Scientist: What surface does this minibinder cover on its target, the NAC domain of rice NAC domain-containing protein 23?

Colleague: The site is mostly loops near the start of the domain, together with part of a helical stretch. It mixes prolines and aromatic rings with polar and charged side chains.

Scientist: Here is the target sequence: MPPGFRFQPTDEQLVVDYLQRRTAAQPCVTPDITDIDVYNVDPWQLPAMAMYGSDHDRYFFTMAAREAQARRTTPSGFWKPTGTKKTIFVVAGGHEVPTAVKRRFVFYLGHHQPSGSNNNNKTSWIMHEYRLMNSPRAAVPSSSSVNRLPTDDLTEEMVLCRISNK

And here is the 70-residue starting binder: MDLYYEAMASYLESFVMPRRDRREAERLLERYARRGRRDRRNQARFAREFRREVAEHEERGEARARRERQ

Co-folded model of the target and the binder:
């Protein structure tokens, strides 16, 4: 017996319908995805903060440093990158255009340990982080004459996080 | 184009659903769109009610599937 339906946007929908719209400051059509600093909260606390009740996935917007080497620590542990970055292509004008990068992380309890001490710090929490490749902060000034945003605003960008526990 | 219709339609497009459920949700969308055209002062409320009804259908479907697996 099939279930009803579930909120399950694709990678392309997350980039086009959510992240790009939020970055363009279009709040009247921005979906109800919760804004939260995911790097300041332990992952088991996040499901209660989400607006949508999918069995596995929860979605959040967060402002984060642009640099991939930024530490992703929480009160109880840290997010460790796994696998390789994946480019998300969007069809525009009949062509696939590289638009965003997706990165996968797994959560570990405690502090990073230098060896494979096998203390079983690895959890089943997974995060996918979506970032626009051509950040509007870097590309937007082509039509903007403002200089009111020096370095501080240019060091952060909006990130969409998909978080699950497998 | 009606911004409230577009918002409700975009929300609905983010769901994965069987064809039968999609047809039902599309009929629901049209009912709320018609209510909004008749009563423009309450369009925001109707859009919120539409989203709640869609979310309730998701919850009922999940609960039924869980029971059938047990």
């Amino acid at each position: 017996m099939p279930p009803g339906f579930r909120f399950q946007p694709t990678d392309e929908q997350l980039v086009v319908d959510y992240l790009q719209r939020r970055t363009a400051a279009q709040p009247c059509v921005t979906p109800d995805i919760t804004d939260i600093d995911v790097y300041n909260v332990d992952p088991w606390q996040l499901p209660a903060m989400a607006m949508y009740g999918s069995d596995h996935d929860r979605y959040f917007f967060t402002m984060a440093a642009r640099e991939a080497q930024a530490r992703r620590t929480t009160p109880s542990g840290f997010w460790k990158p796994t696998g390789t970055k994946k480019t998300i292509f969007v069809v525009a004008g009949g062509h696939e255009v590289p638009t965003a990068v997706k990165r996968r992380f797994v959560f570990y309890l405690g502090h990073h340990q230098p060896s494979g001490s096998n203390n079983n710090n690895k959890t089943s929490w997974i995060m996918h982080e979506y970032r626009l490749m051509n950040s509007p902060r870097a590309a937007v000034p082509s039509s903007s004459s403002v200089n009111r945003l020096p370095t501080d605003d240019l060091t952060e960008e909006m990130v969409l996080c998909r978080i699950s526990n497998k | 184009m009606d911004l409230y219709y577009e918002a409700m339609a975009s929300y609905l497009e983010s769901f994965v659903m069987p064809r039968r459920d999609r047809r039902e949700a599309e009929r629901l969308l049209e009912r709320y769109a018609r209510r909004g055209r008749r009563d423009r002062r309450n369009q925001a409320r109707f859009a919120r009610e539409f989203r709640r009804e869609v979310a309730e259908h998701e919850e009922r479907g999940e609960a039924r599937a869980r029971r059938e697996r047990q």

What kind of evidence do we have?

Colleague: Every structure and binding outcome here is a computer prediction, not a measurement. Each mutant is compared with the reference, the best design up to that point.

Scientist: What happens with isoleucine in place of the binder's Glu68, in helix 3?

Colleague: The model cannot place the starting binder reliably, so Glu68 has no known partner. Computed binding is about level, and the swap is dropped. The mutant's placement is uncertain too.

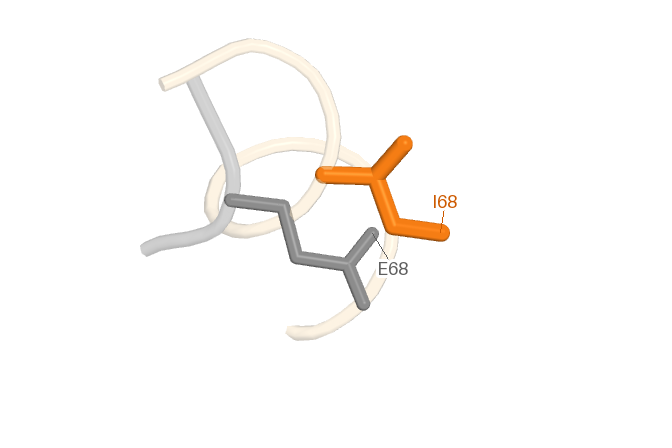
Isoleucine in place of Glu68, with the old binder laid onto the new pose, the old side chain gray and the new one orange; target residues, blue in close-ups, are too distant to appear. Each close-up shows one of several predicted models, with close polar atoms joined by dashes; a bond that most other predictions lack is treated as absent in the text.

Scientist: And lysine in place of Glu13, in helix 1?

Colleague: That reverses a charge at another position with no assignable contacts. The predicted effect is roughly neutral, no dependable pose emerges, and the reference stands.

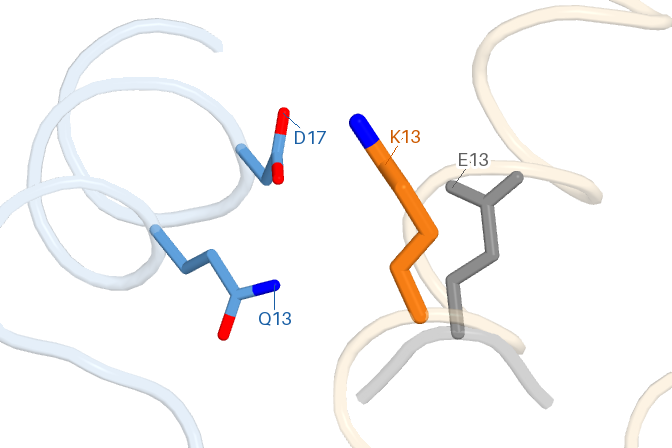
Lysine in place of Glu13, with target Gln13 and Asp17.

Scientist: What about tyrosine in place of Ser10, in the same helix?

Colleague: A small hydroxyl side chain, its partners unknown, becomes a bulky ring. This mutant is inferior by the score and is set aside. Without a trustworthy pose, contacts cannot explain why.

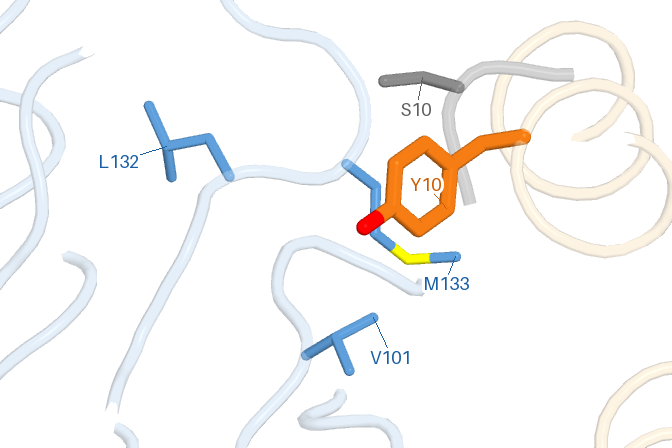
Tyrosine in place of Ser10, with the old binder overlaid on the new pose and target Val101, Leu132 and Met133.

Scientist: Suppose we have tyrosine in place of Ser14 and alanine in place of Arg51.

Colleague: Helix 1 gains a ring and helix 3 loses a positive charge, with neither old residue reliably located on the target. Computed binding goes down, so neither swap stays. The pose remains unsettled, and either could be responsible.

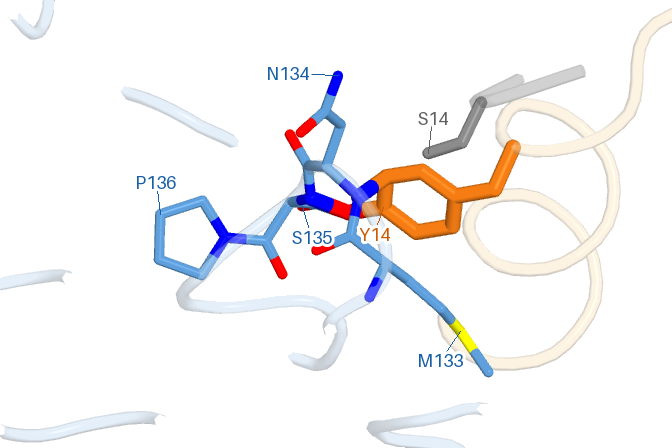
Tyrosine in place of Ser14, with the old binder overlaid on the new pose and target Met133, Asn134, Ser135 and Pro136.

Scientist: How does arginine in place of Glu58 fare?

Colleague: This charge reversal is in helix 3, again without known contacts. By the model, the mutant is about as likely to bind and still lacks a clear pose. The starting design remains the reference.

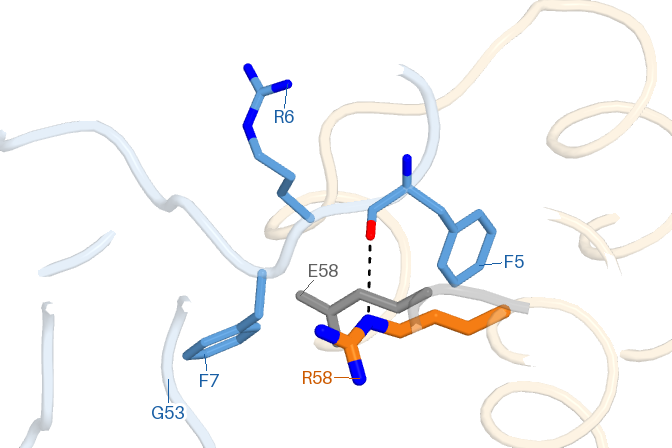
Arginine in place of Glu58, with target Phe5, Arg6, Phe7 and Gly53.

Scientist: What about methionine in place of Tyr11, with tyrosine in place of Phe15?

Colleague: Tyr11 is in helix 1 and Phe15 in the following loop, both without established partners. Computed binding goes up sharply, and this becomes the reference.

There is now a credible pose. Met11 lies against target Val29 and Pro31, while Tyr15 meets target Phe5, Arg6, Phe7 and Pro31. A flexible nonpolar chain beside a ring plausibly suits this largely hydrophobic patch, though neither swap can take the credit alone.

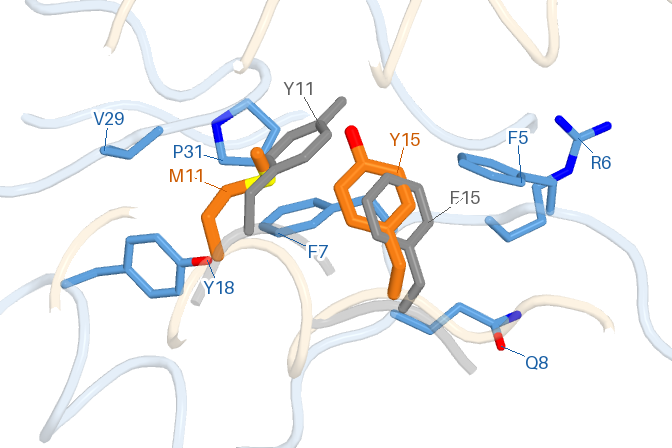
Methionine in place of Tyr11 and tyrosine in place of Phe15, with target residues including Phe5, Arg6, Phe7, Val29 and Pro31.

Scientist: And glutamine in place of Val16, next along that loop?

Colleague: Val16 touches target Pro3 and Gln8, and its backbone hydrogen-bonds to that of target Arg6. The predicted effect is slightly positive, so the swap joins the reference.

Glutamine keeps the backbone bond and the Gln8 contact but loses Pro3, while binder Tyr4 picks up target Pro27. A polar side chain may be more at home beside Gln8.

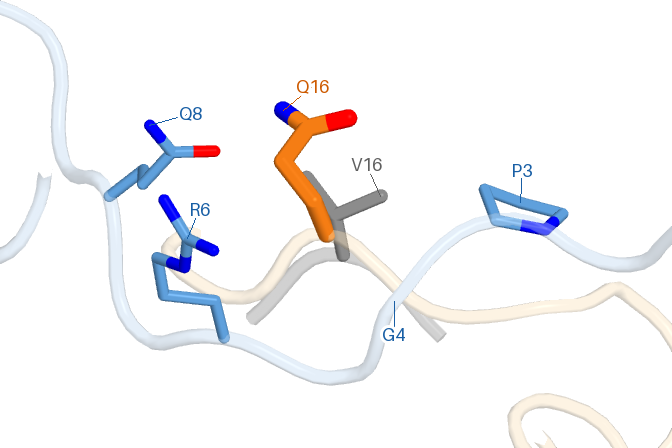
Glutamine in place of Val16, with target Pro3, Gly4, Arg6 and Gln8.

Scientist: What does tyrosine in place of Arg51 do?

Colleague: From helix 3, Arg51 rests on target Thr30 and Pro31. The swap is expected to reduce affinity greatly and is rejected.

Tyrosine keeps both contacts, touches target Val29 and hydrogen-bonds to its backbone. However, binder Leu3, Tyr4 and Ala7 all lose target Pro27, and binder Glu62 approaches the like-charged target Asp55. The local gains may come at a cost elsewhere.

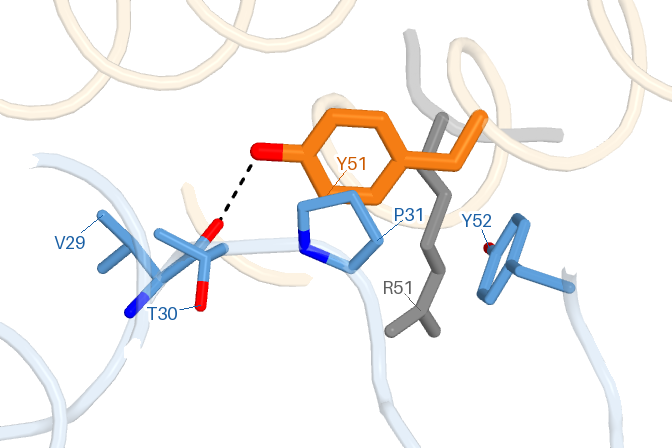
Tyrosine in place of Arg51, with target Val29, Thr30, Pro31 and Tyr52.

Scientist: What if tyrosine in place of Arg51 comes with alanine in place of Leu3?

Colleague: Leu3, in helix 1, touches target Pro27, along the loop from Arg51's partners. The pair is far inferior by the score, and the reference holds.

Ala3 still reaches Pro27, and Tyr51 again bonds to the target's Val29 backbone. But binder Ser10 loses its hydrogen bond to target Asp17, and Met11 loses target Val29. Since tyrosine alone produces a large drop, alanine's share is unclear.

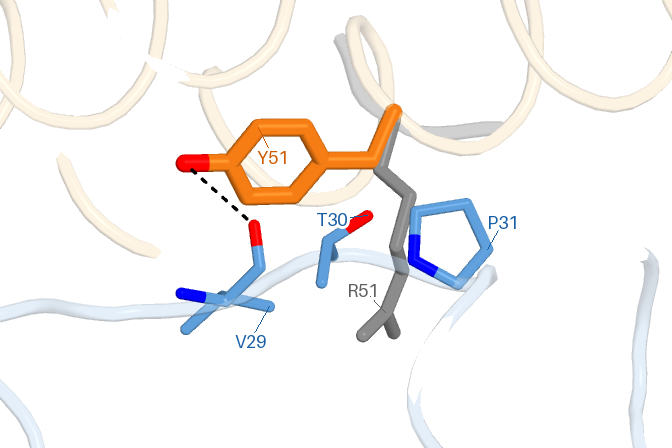
Tyrosine in place of Arg51, with target Val29, Thr30 and Pro31.

Scientist: And leucine in place of Arg51?

Colleague: That offers arginine's partners, target Thr30 and Pro31, a purely nonpolar side chain. By the model, this mutant is much less likely to bind, so arginine stays.

Leucine touches both, plus target Val29, yet binder Met11 and Tyr15 lose Pro31. As with tyrosine, local packing seems insufficient. Arginine's charge or flexible length may help keep the wider interface aligned.

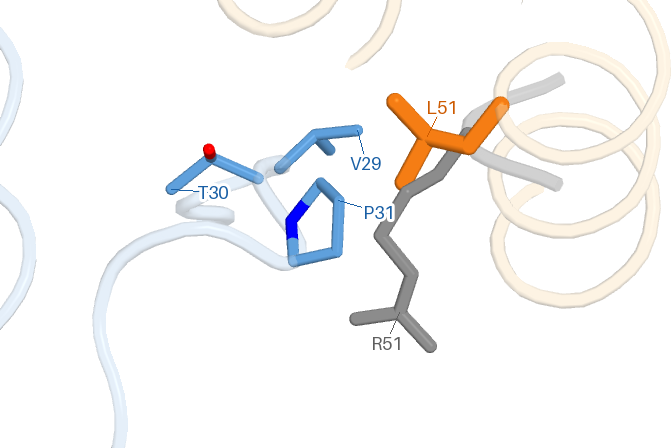
Leucine in place of Arg51, with target Val29, Thr30 and Pro31.

Scientist: How about proline in place of Leu3?

Colleague: Leucine's only partner is target Pro27. The predicted effect is negative, and the swap is discarded. Proline retains that contact and others appear elsewhere, so contacts do not explain the decline. Its rigid backbone might alter the start of helix 1.

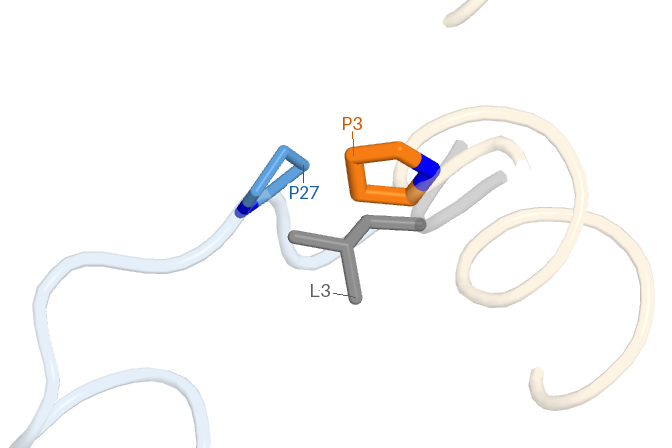
Proline in place of Leu3, with target Pro27.

Scientist: What comes of aspartate in place of Asn42, together with tyrosine in place of Arg51?

Colleague: Asn42 sits in a binder loop with no lasting target contact, while Arg51 leans on target Thr30 and Pro31. Computed binding goes down, and neither swap is kept.

Asp42 finds no steady partner either, and Tyr51 retains arginine's. Binder Tyr15 gains hydrogen bonds to target Thr30 and Asp32 but leaves Pro31, and Ser10 loses its bond to target Asp17. Replacing arginine again seems to disturb other positions.

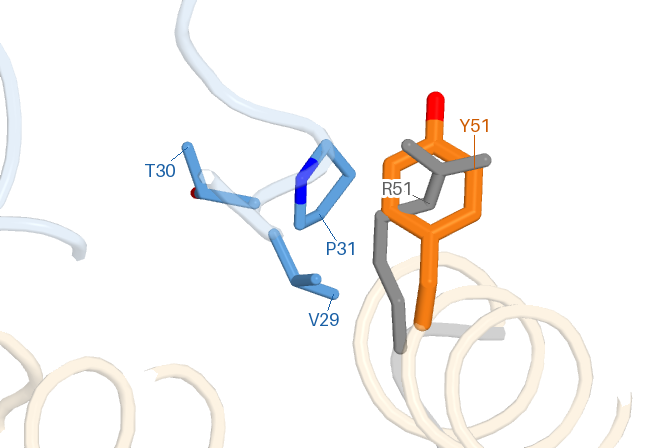
Tyrosine in place of Arg51, with target Val29, Thr30 and Pro31.

Scientist: And methionine in place of His57?

Colleague: His57, in helix 3, lies against target Phe5. The swap is expected to enhance affinity, and this mutant becomes the reference. Methionine has the same partner, so the likely difference is fit: a pliable nonpolar chain may cover a phenyl ring better than polar histidine does.

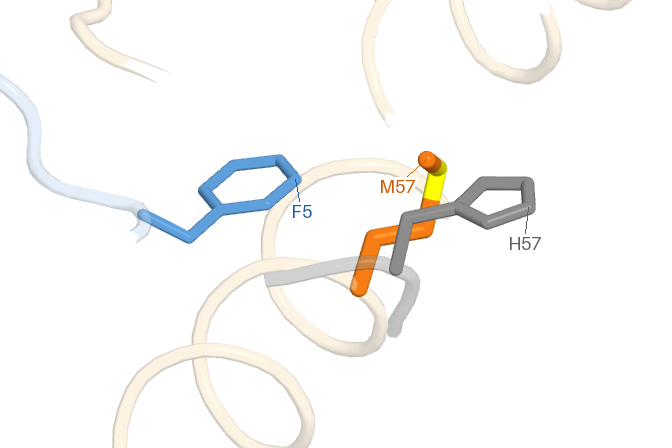
Methionine in place of His57, with target Phe5.

Scientist: What about leucine in place of Pro18, plus tryptophan in place of Glu62?

Colleague: Pro18, in the loop after helix 1, touches target Phe5. Glu62, in helix 3, contacts and hydrogen-bonds to target His56. The predicted effect is strongly negative, so both swaps are dropped.

The model no longer settles on a pose. A loosened loop, a lost hydrogen bond or tryptophan's bulk could each contribute.

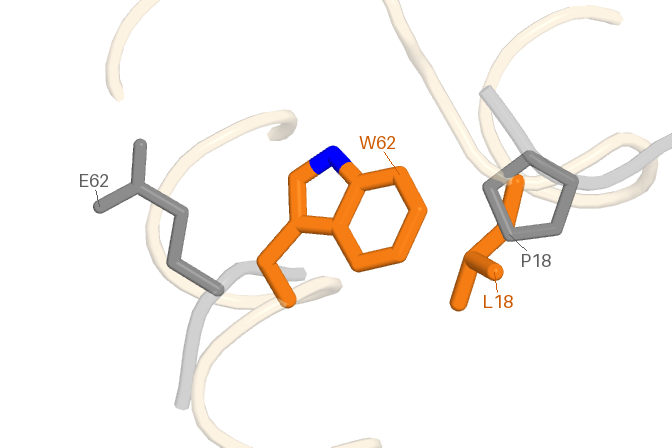
Leucine in place of Pro18 and tryptophan in place of Glu62, with the old binder overlaid on the new pose and no target residue near enough to draw.

Scientist: And histidine in place of Met57, with arginine in place of Glu62?

Colleague: Met57 covers target Phe5, and Glu62 bonds to target His56. This mutant is inferior by the score, leaving the reference unchanged.

His57 still touches Phe5, but Arg62 bonds to target Tyr52 instead. Binder Pro18 also loses Phe5, and Arg51 loses target Thr30. Undoing the favorable methionine swap could account for the decline, so Arg62's own effect is uncertain.

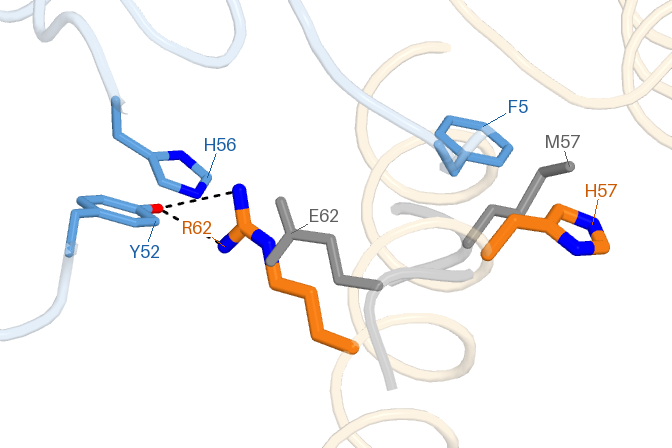
Histidine in place of Met57 and arginine in place of Glu62, with target Phe5, Tyr52 and His56.

Scientist: Which design is best overall?

Colleague: The one carrying Met11, Tyr15, Gln16 and Met57: MDLYYEAMASMLESYQMPRRDRREAERLLERYARRGRRDRRNQARFAREFRREVAEMEERGEARARRERQ

By the model, it is far more likely to bind than the starting design, though confidence in its interface is only moderate.

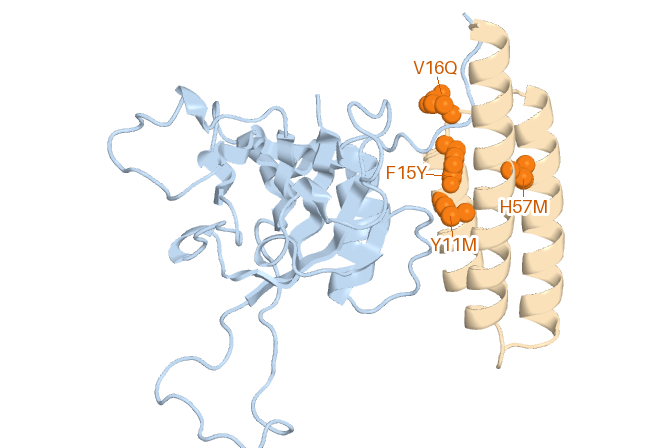
The whole final complex, with the target pale blue, the binder pale orange and side chains that differ from the start as orange spheres.

Scientist: So what does this target want from a binder?

Colleague: The predictions favor covering two hydrophobic patches. Target Pro27, Val29 and Pro31 take nonpolar or aromatic side chains from binder Leu3, Tyr4, Ala7 and Met11. Target Phe5 is surrounded by residues including binder Met17, Pro18, Val54 and Met57, where methionine is preferred to histidine. The ring of binder Tyr15 bridges the patches, though its benefit is seen only together with Met11.

Polar contacts complete the modelled interface. Binder Ser10 hydrogen-bonds to target Asp17 and Arg21, Ser14 to target Tyr18, and Glu62 to target His56. The backbones of binder Ser14 and Gln16 pair with those of target Gln8 and Arg6.

The predictions favor keeping arginine at binder position 51, and avoiding proline at 3 and tyrosine at 10. Less firmly, because those swaps come in pairs, they favor keeping Ser14, Pro18 and Glu62. Extra contacts at one position are a poor guide when established ones disappear elsewhere.